The site on the transcription elongation factor GreA, from the Parcubacteria group, posed a problem of mixed chemistry. Its helices interspersed aromatic and aliphatic side chains with charged ones, many of them acidic, and a proline-containing loop region lay alongside. A binder had to cover the nonpolar patches without stranding the charges between them.

Target sequence: MTKVYYLTKEGLEKVRQEYDELTLYRKEILEDVPPILEGDSLNPEFSSFQENIELLEKRIEELNYILKNYTIIKRPSKKDQDKVDIGARIVLKNESAKEEEYKIVGTLEADPFAGKISNESPLGISFIGKRVGETVSFNNGKKYKILKVQYEEA

Starting minibinder, 93 residues: GLPEELEKKLRKLLKEAKKRLEAAMTVGEVENIQRKYEVKMIMARFDFLRAIKRAGSPDEPEQQVEARKIQERYRKELAKLAEEAIKEVKRQQ

Computed backbone of the complex, before any changes:
Amino acid sequence: MTKVYYLTKEGLEKVRQEYDELTLYRKEILEDVPPILEGDSLNPEFSSFQENIELLEKRIEELNYILKNYTIIKRPSKKDQDKVDIGARIVLKNESAKEEEYKIVGTLEADPFAGKISNESPLGISFIGKRVGETVSFNNGKKYKILKVQYEEA
Amino acid sequence: GLPEELEKKLRKLLKEAKKRLEAAMTVGEVENIQRKYEVKMIMARFDFLRAIKRAGSPDEPEQQVEARKIQERYRKELAKLAEEAIKEVKRQQ
Repeated sequence: MTKVYYLTKEGLEKVRQEYDELTLYRKEILEDVPPILEGDSLNPEFSSFQENIELLEKRIEELNYILKNYTIIKRPSKKDQDKVDIGARIVLKNESAKEEEYKIVGTLEADPFAGKISNESPLGISFIGKRVGETVSFNNGKKYKILKVQYEEA
Repeated sequence: GLPEELEKKLRKLLKEAKKRLEAAMTVGEVENIQRKYEVKMIMARFDFLRAIKRAGSPDEPEQQVEARKIQERYRKELAKLAEEAIKEVKRQQ
């Protein structure tokens, strides 16, 4: 079964940029091997270098797979834009009456420091499908009231 | 040395951040962040080692000054990566 990644246009561009950066870096490493890593394969520094190269290659392969298996998140029709779905920017009121702003994003774009919640995470799943005015109870007992749902213009 | 200690601290912070982010992220998403920063650390280490190669042996006075500059750049890059990871950990409090 092929996994499909749901990305914004910005997320796709970041994946492409990382892929391009890493593939260029791989070429640079092959052209200018650090001298401490040149030598007998029994050298522990050489083993660490090989492990690092394998991690770099695995990351490049992962990014390449995403670039071949993605779907761009589309804004819902106007009548569905009061309902939380992937791509929504939402404003919440927590139990302390503090407002929190989040964006519901695809699997690879989650970034809690930037307020980006995965649509597949426990918190994201609890909001998907809810409308403005609804209260959501999360498994840890916390309650959130949805104050606003917005989708960005193209 | 000191660069190695910073690398270990960053890895530890990423593990702690992984535990705290599960409410907002899936396990696969946390692992993606971990891989992203692991590769960034690898790139920083290779850049450091290549810069030391270009500067030559630190036994010579001229290269000692250049080596110190290279080490400071590496420390700054690792500190930047650690700060990014720490921000993720602290937002989970």

Nothing was measured; all structures and binding effects came from computational prediction. Each variant was made from the parent, the best design at that point. Substituted residues always belong to the binder, and their contact partners to the target.

## Variant 1: M25W, R45N

Loop residue M25 lay against target A110 and P112, while R45 in helix 2 formed a salt bridge with target E45. For this binder, the pair was predicted to be roughly binding-neutral, and the parent was kept. The pose shifted, with W25 touching P112 and I117 and N45 hydrogen-bonding to target N52. Binder E29 lost its contacts with T107 and S118, so gains and losses may have cancelled.

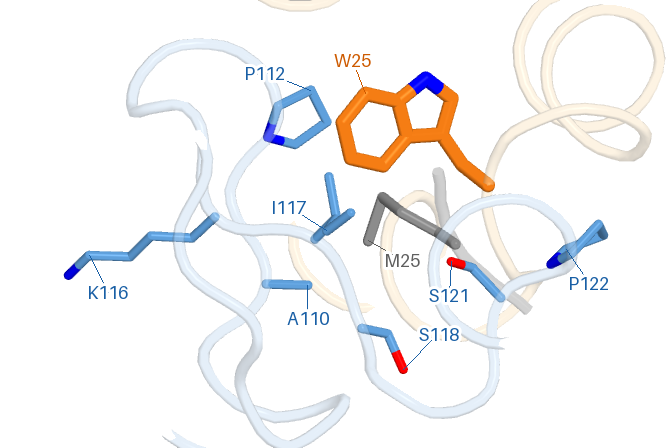
M25W near target A110, P112 and I117, with the old side chain gray, the new one orange and target residues blue. Here and below, any dashes link polar atoms that lie close in one sampled model; a bond that most other predictions lack is treated as absent in the text.

## Variant 2: E29A, D47T

In helix 2, E29 touched target T107 and hydrogen-bonded to S118, though it sat near the like-charged E120. D47 leaned on and hydrogen-bonded to target Y25. Predicted binding by this variant trailed that of the parent. No reliable pose emerged. Shortening either acid could have cost a hydrogen bond, but the effects were not separable.

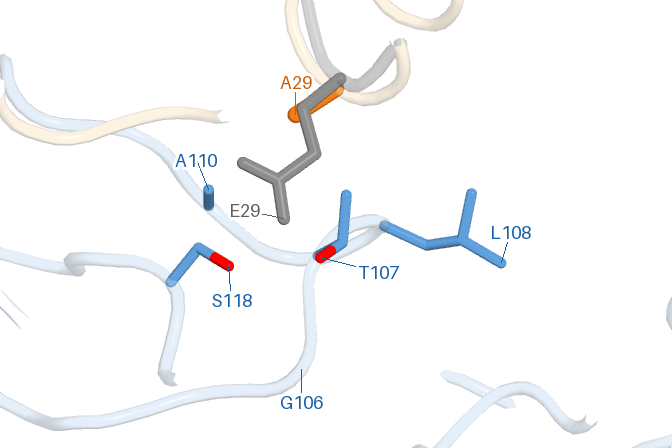
E29A with target T107, L108 and S118.

## Variant 3: R45Q

This substitution removed the charge that paired with target E45. Given R45Q, the variant was expected to roughly equal the parent, which stayed in place. Q45 rested against target F46 instead. Together with R45N, this suggested that the salt bridge was dispensable.

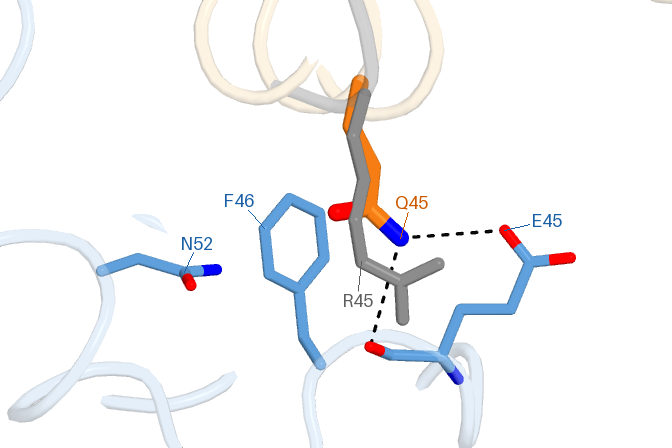
R45Q with target E45, F46 and N52.

## Variant 4: M25S, R35Q, I86V

M25 covered target A110 and P112. R35 in helix 2 bridged to target E62 beside the like-charged R59, and I86 in helix 3 grazed F113. Compared with the parent, these substitutions produced looser predicted binding, and none was kept. The complex could not be modelled with confidence. Lost nonpolar surface or the lost ion pair might have been responsible.

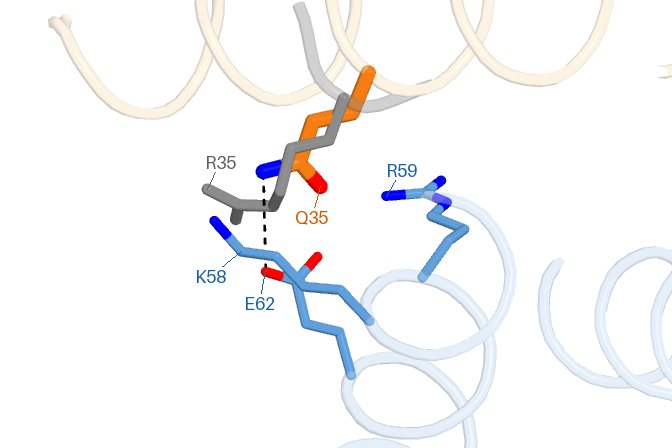
R35Q with target K58, R59 and E62.

## Variant 5: F46W

Binder F46, in helix 2, sat among target Y25, I29, F49, N52 and I53. Predicted affinity improved over the parent, and F46W was carried forward. The indole kept those neighbors and also reached P34. Fuller coverage of this largely hydrophobic patch probably outweighed the loss of binder R50's salt bridge to E28 and D47's backbone hydrogen bond to Y25.

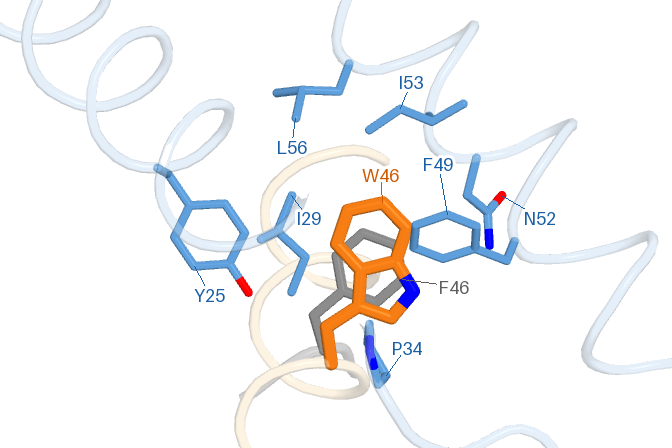
F46W among target Y25, I29, P34, F49 and I53.

## Variant 6: R91K

R91, near the end of helix 3, lay against target F113. The variant was modelled to bind about as strongly as the parent and was not adopted. Lysine only brushed the ring, and binder E29 slipped off T107, suggesting that neither contact contributed much.

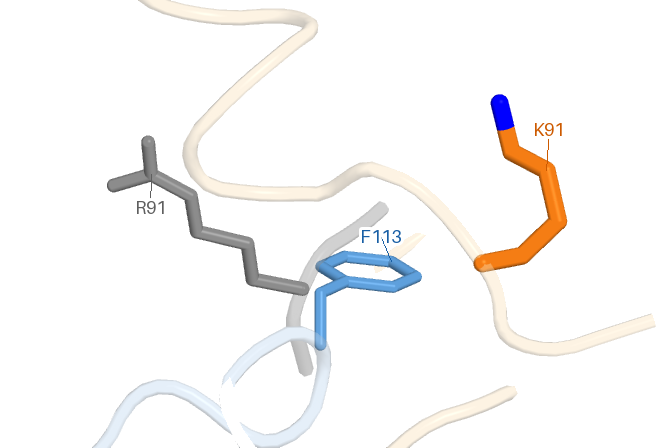
R91K beside target F113, with the old binder laid onto the new pose.

## Variant 7: R35Y, L49V, R91L

R35 paired with target E62, L49 in helix 2 touched P34 and P35, and R91 met F113. For this binder, the combination was predicted to hinder binding and was dropped. Its placement was uncertain. Tyrosine could not keep the ion pair and valine has less reach than leucine, but no single cause was isolated.

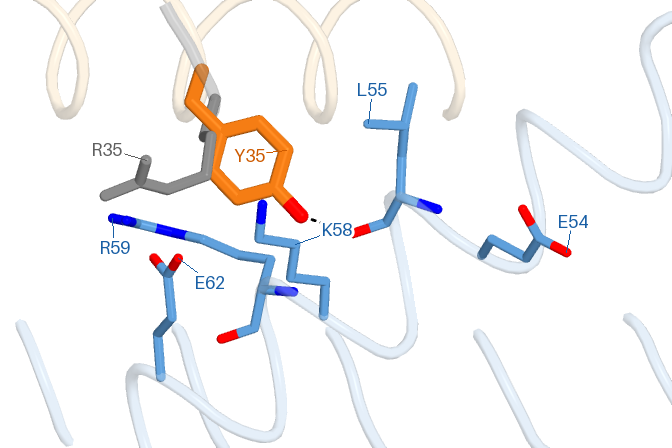
R35Y with target L55, R59 and E62.

## Variant 8: E29V, D47E

E29 contacted target T107 and S118, and D47 hydrogen-bonded to Y25. Computed binding trailed far behind that of the parent, which was retained. There was no dependable structure to inspect. Valine cannot hydrogen-bond through its side chain, and glutamate keeps the charge but extends it. As with E29A and D47T, either position could have been the sensitive one.

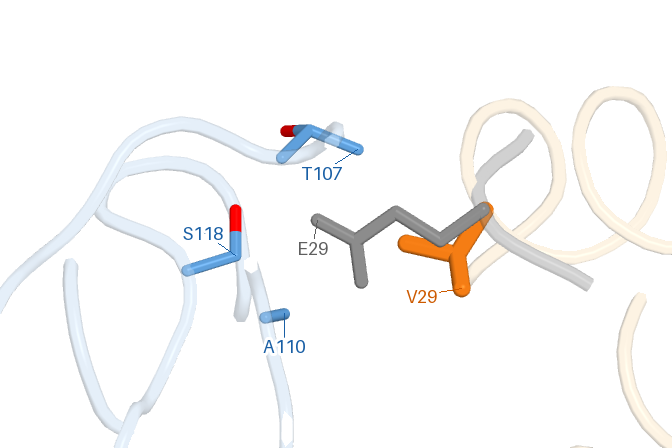
E29V with target T107, A110 and S118.

## Variant 9: A24L, K36E, R50V

Loop residue A24 nestled against target P112 and I117, its backbone hydrogen-bonding to S118 and S121. In helix 2, K36 skimmed E18 and R59, while R50 lay along I29, D32 and P34 and formed a salt bridge with D32. The variant was expected to fall far short of the parent and was discarded. No pose was trustworthy. Leucine may have crowded the close backbone pairing, although the charge changes were also candidates.

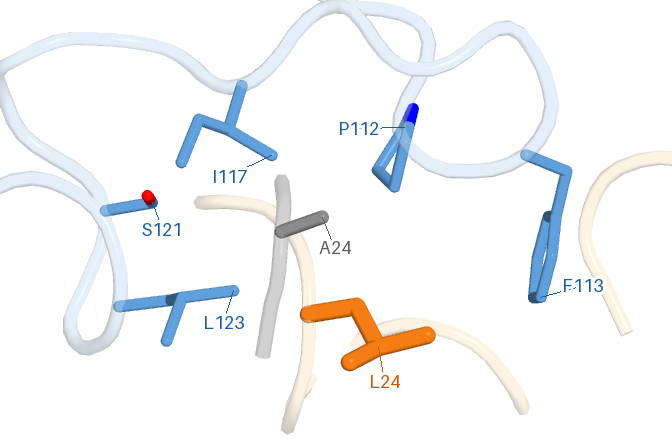
A24L with target P112, I117 and S121.

## Variant 10: R35H, R50V, R91F

These arginines engaged target E62, the I29–D32–P34 surface and F113, respectively. Replacing them produced about equivalent predicted binding, leaving the parent unchanged. H35 hydrogen-bonded to E62, V50 met I36 and F91 touched P112. Binder W46 traded P34 for V33 and L56. R50V was therefore tolerable in this company, perhaps because the new contacts compensated.

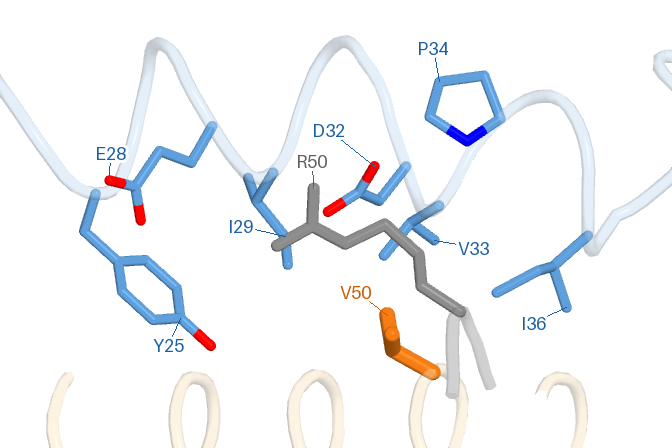
R50V with target I29, D32, P34 and I36.

## Variant 11: A23W

A23, in helix 1, touched target F138 and made backbone hydrogen bonds to S121 and L123. Predicted affinity showed no real departure from the parent, and alanine stayed. W23 added side-chain contact with L123 and kept the backbone bond to it, but lost the one to S121. There appeared to be room for bulk, with little net reward.

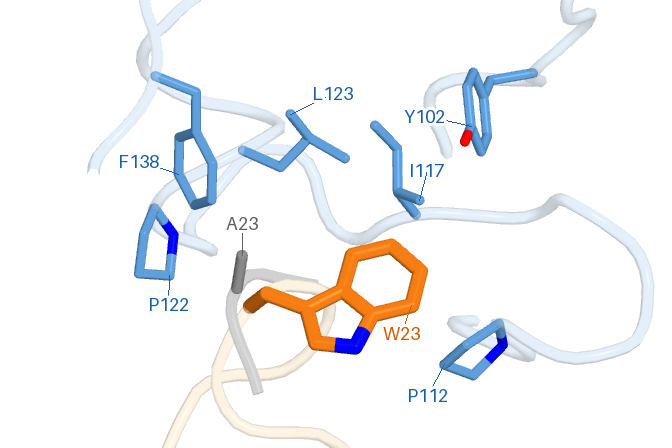
A23W with target P122, L123 and F138.

## Variant 12: V39I

V39, in helix 2, fitted against target L22, L56 and R59. The variant was computed to bind about as strongly as the parent and was set aside. Isoleucine additionally reached L55. Either branched side chain seemed adequate for this leucine-rich patch.

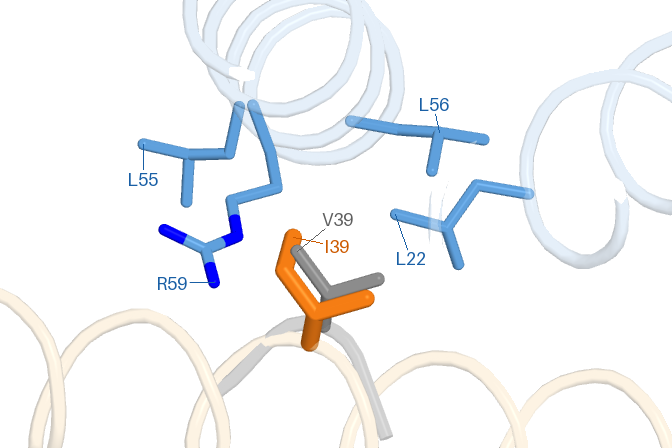
V39I with target L22, L55, L56 and R59.

## Variant 13: R50T

R50 stretched across target I29 and P34 and paired with D32. For this binder, R50T was predicted to hinder binding severely and was rejected. The model found no convincing arrangement. A short, neutral side chain presumably sacrificed both reach and charge pairing. The similarly sized valine had been tolerated alongside R35H and R91F, however, so the need for arginine seemed to depend on context.

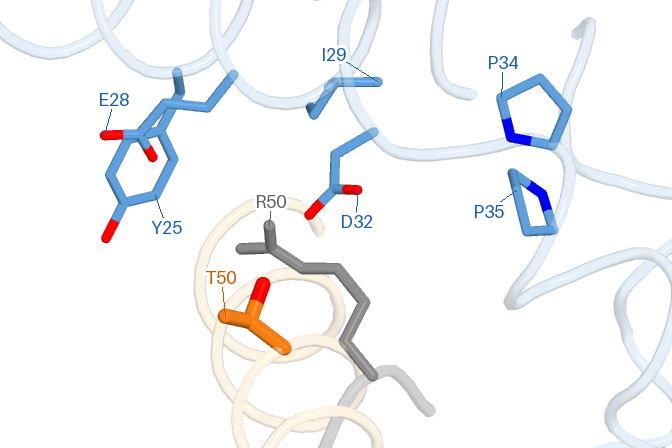
R50T with target E28, I29, D32 and P34.

## Variant 14: E29I, R35N, R50L

E29 hydrogen-bonded to target S118, R35 paired with E62, and R50 paired with D32. Modelled binding fell far below that of the parent, which stood. The binding geometry was unresolved. Removing these charges together plausibly stripped polar anchors along the interface, though their individual shares were unknown.

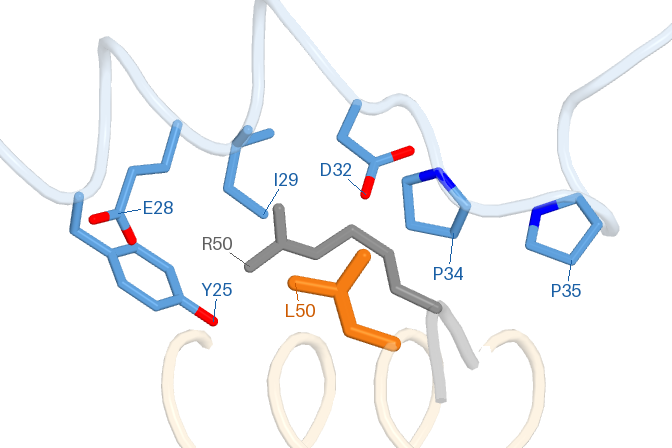
R50L with target I29, D32 and P34.

## Variant 15: N32M, F48Q

In helix 2, N32 touched target L108 and hydrogen-bonded to R59, whereas F48 had no consistent target partner. Given these substitutions, the variant was expected to surpass the parent by a large margin, and it became the new parent. M32 still touched L108, and Q48 also lacked a steady partner.

The pose shifted, however. Binder K19 met target F113, R20 bridged to D111 and A23 reached P112, while backbone bonds from A23 to L123 and A24 to S118 disappeared. Local contacts did not explain the gain, which may have come from this reseating.

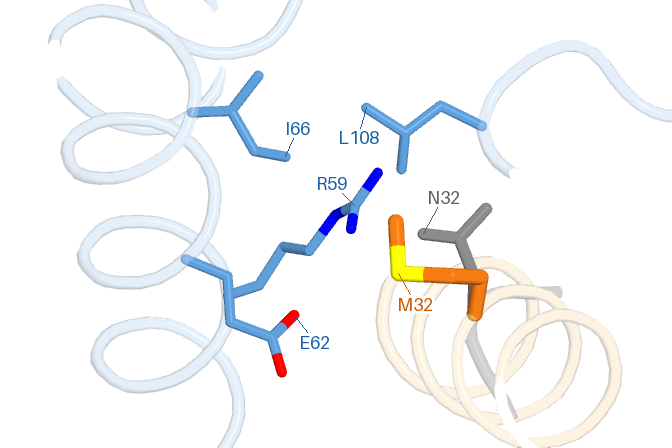
N32M with target R59, E62 and L108.

## Variant 16: M32N, I42T, W46F

M32 touched target L108, I42 in helix 2 lay on N52 and L55, and W46 now contacted Y25, I29 and F49. Compared with the parent, this set produced tighter predicted binding and was kept. N32 hydrogen-bonded to the backbone of T107, T42 stayed against N52, and F46 reached N52 and I53 as well as tryptophan's partners. Binder E38 and V39 gained contact with L55. Smaller side chains may have let helix 2 settle better in the shifted pose, but none was tested alone there.

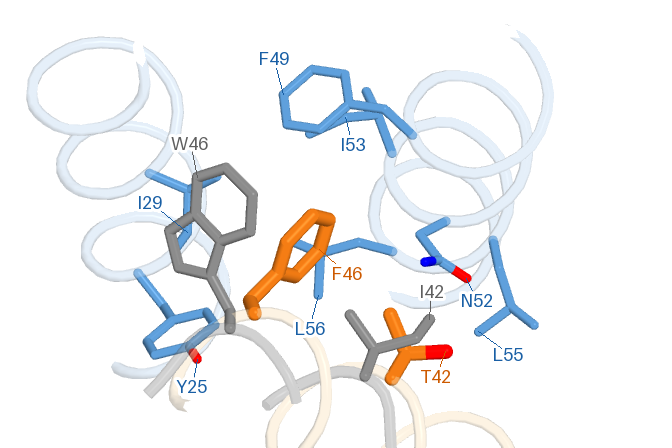
W46F and I42T with target Y25, I29, F49, N52, I53 and L55.

## The resulting design

Variant 16 was the best overall, with a confidently modelled interface and far better predicted binding than the start. After its reversions, it differed from the start only by I42T and F48Q. This pointed toward F48Q as a contributor to the earlier gain, although it was never isolated.

Final sequence: GLPEELEKKLRKLLKEAKKRLEAAMTVGEVENIQRKYEVKMTMARFDQLRAIKRAGSPDEPEQQVEARKIQERYRKELAKLAEEAIKEVKRQQ

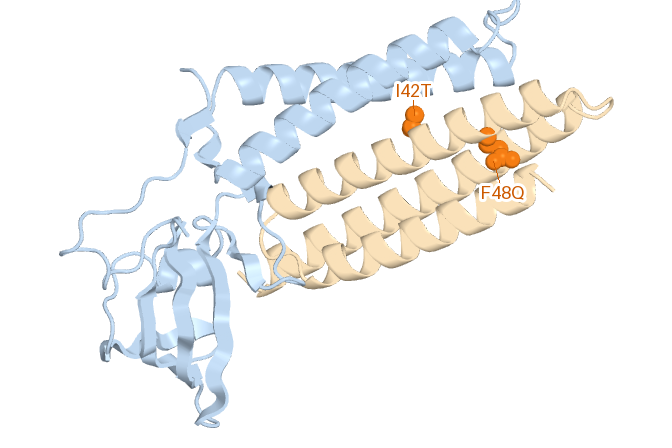
The final complex, with the target pale blue, the binder pale orange and side chains that differ from the start as orange spheres.

## What the target wanted

The predictions favored a nonpolar face on binder helix 2. Position 46 carried an aromatic ring against target Y25, I29 and F49, with tryptophan preferred in the early pose and phenylalanine present in the best design. M43 covered target L22 and Y25, and valine or isoleucine suited position 39. Threonine at 42 and glutamine at the noncontacting position 48 completed the favored combination.

Around this core, the best model paired binder R50 with target E28 and D32, R35 with E62, and D47 with Y25. Binder K19, R20, A23 and M25 held the target loop around D111, P112 and F113, while R68, Q71 and R75 in helix 3 supplied polar contacts to E45 and N52.

Binder positions 45 and 91 appeared permissive, and extra bulk at 23 or 39 brought no clear predicted benefit. The predictions argued against shortening R50 to threonine on its own, replacing E29 and D47 together, or removing several polar anchors without compensating contacts.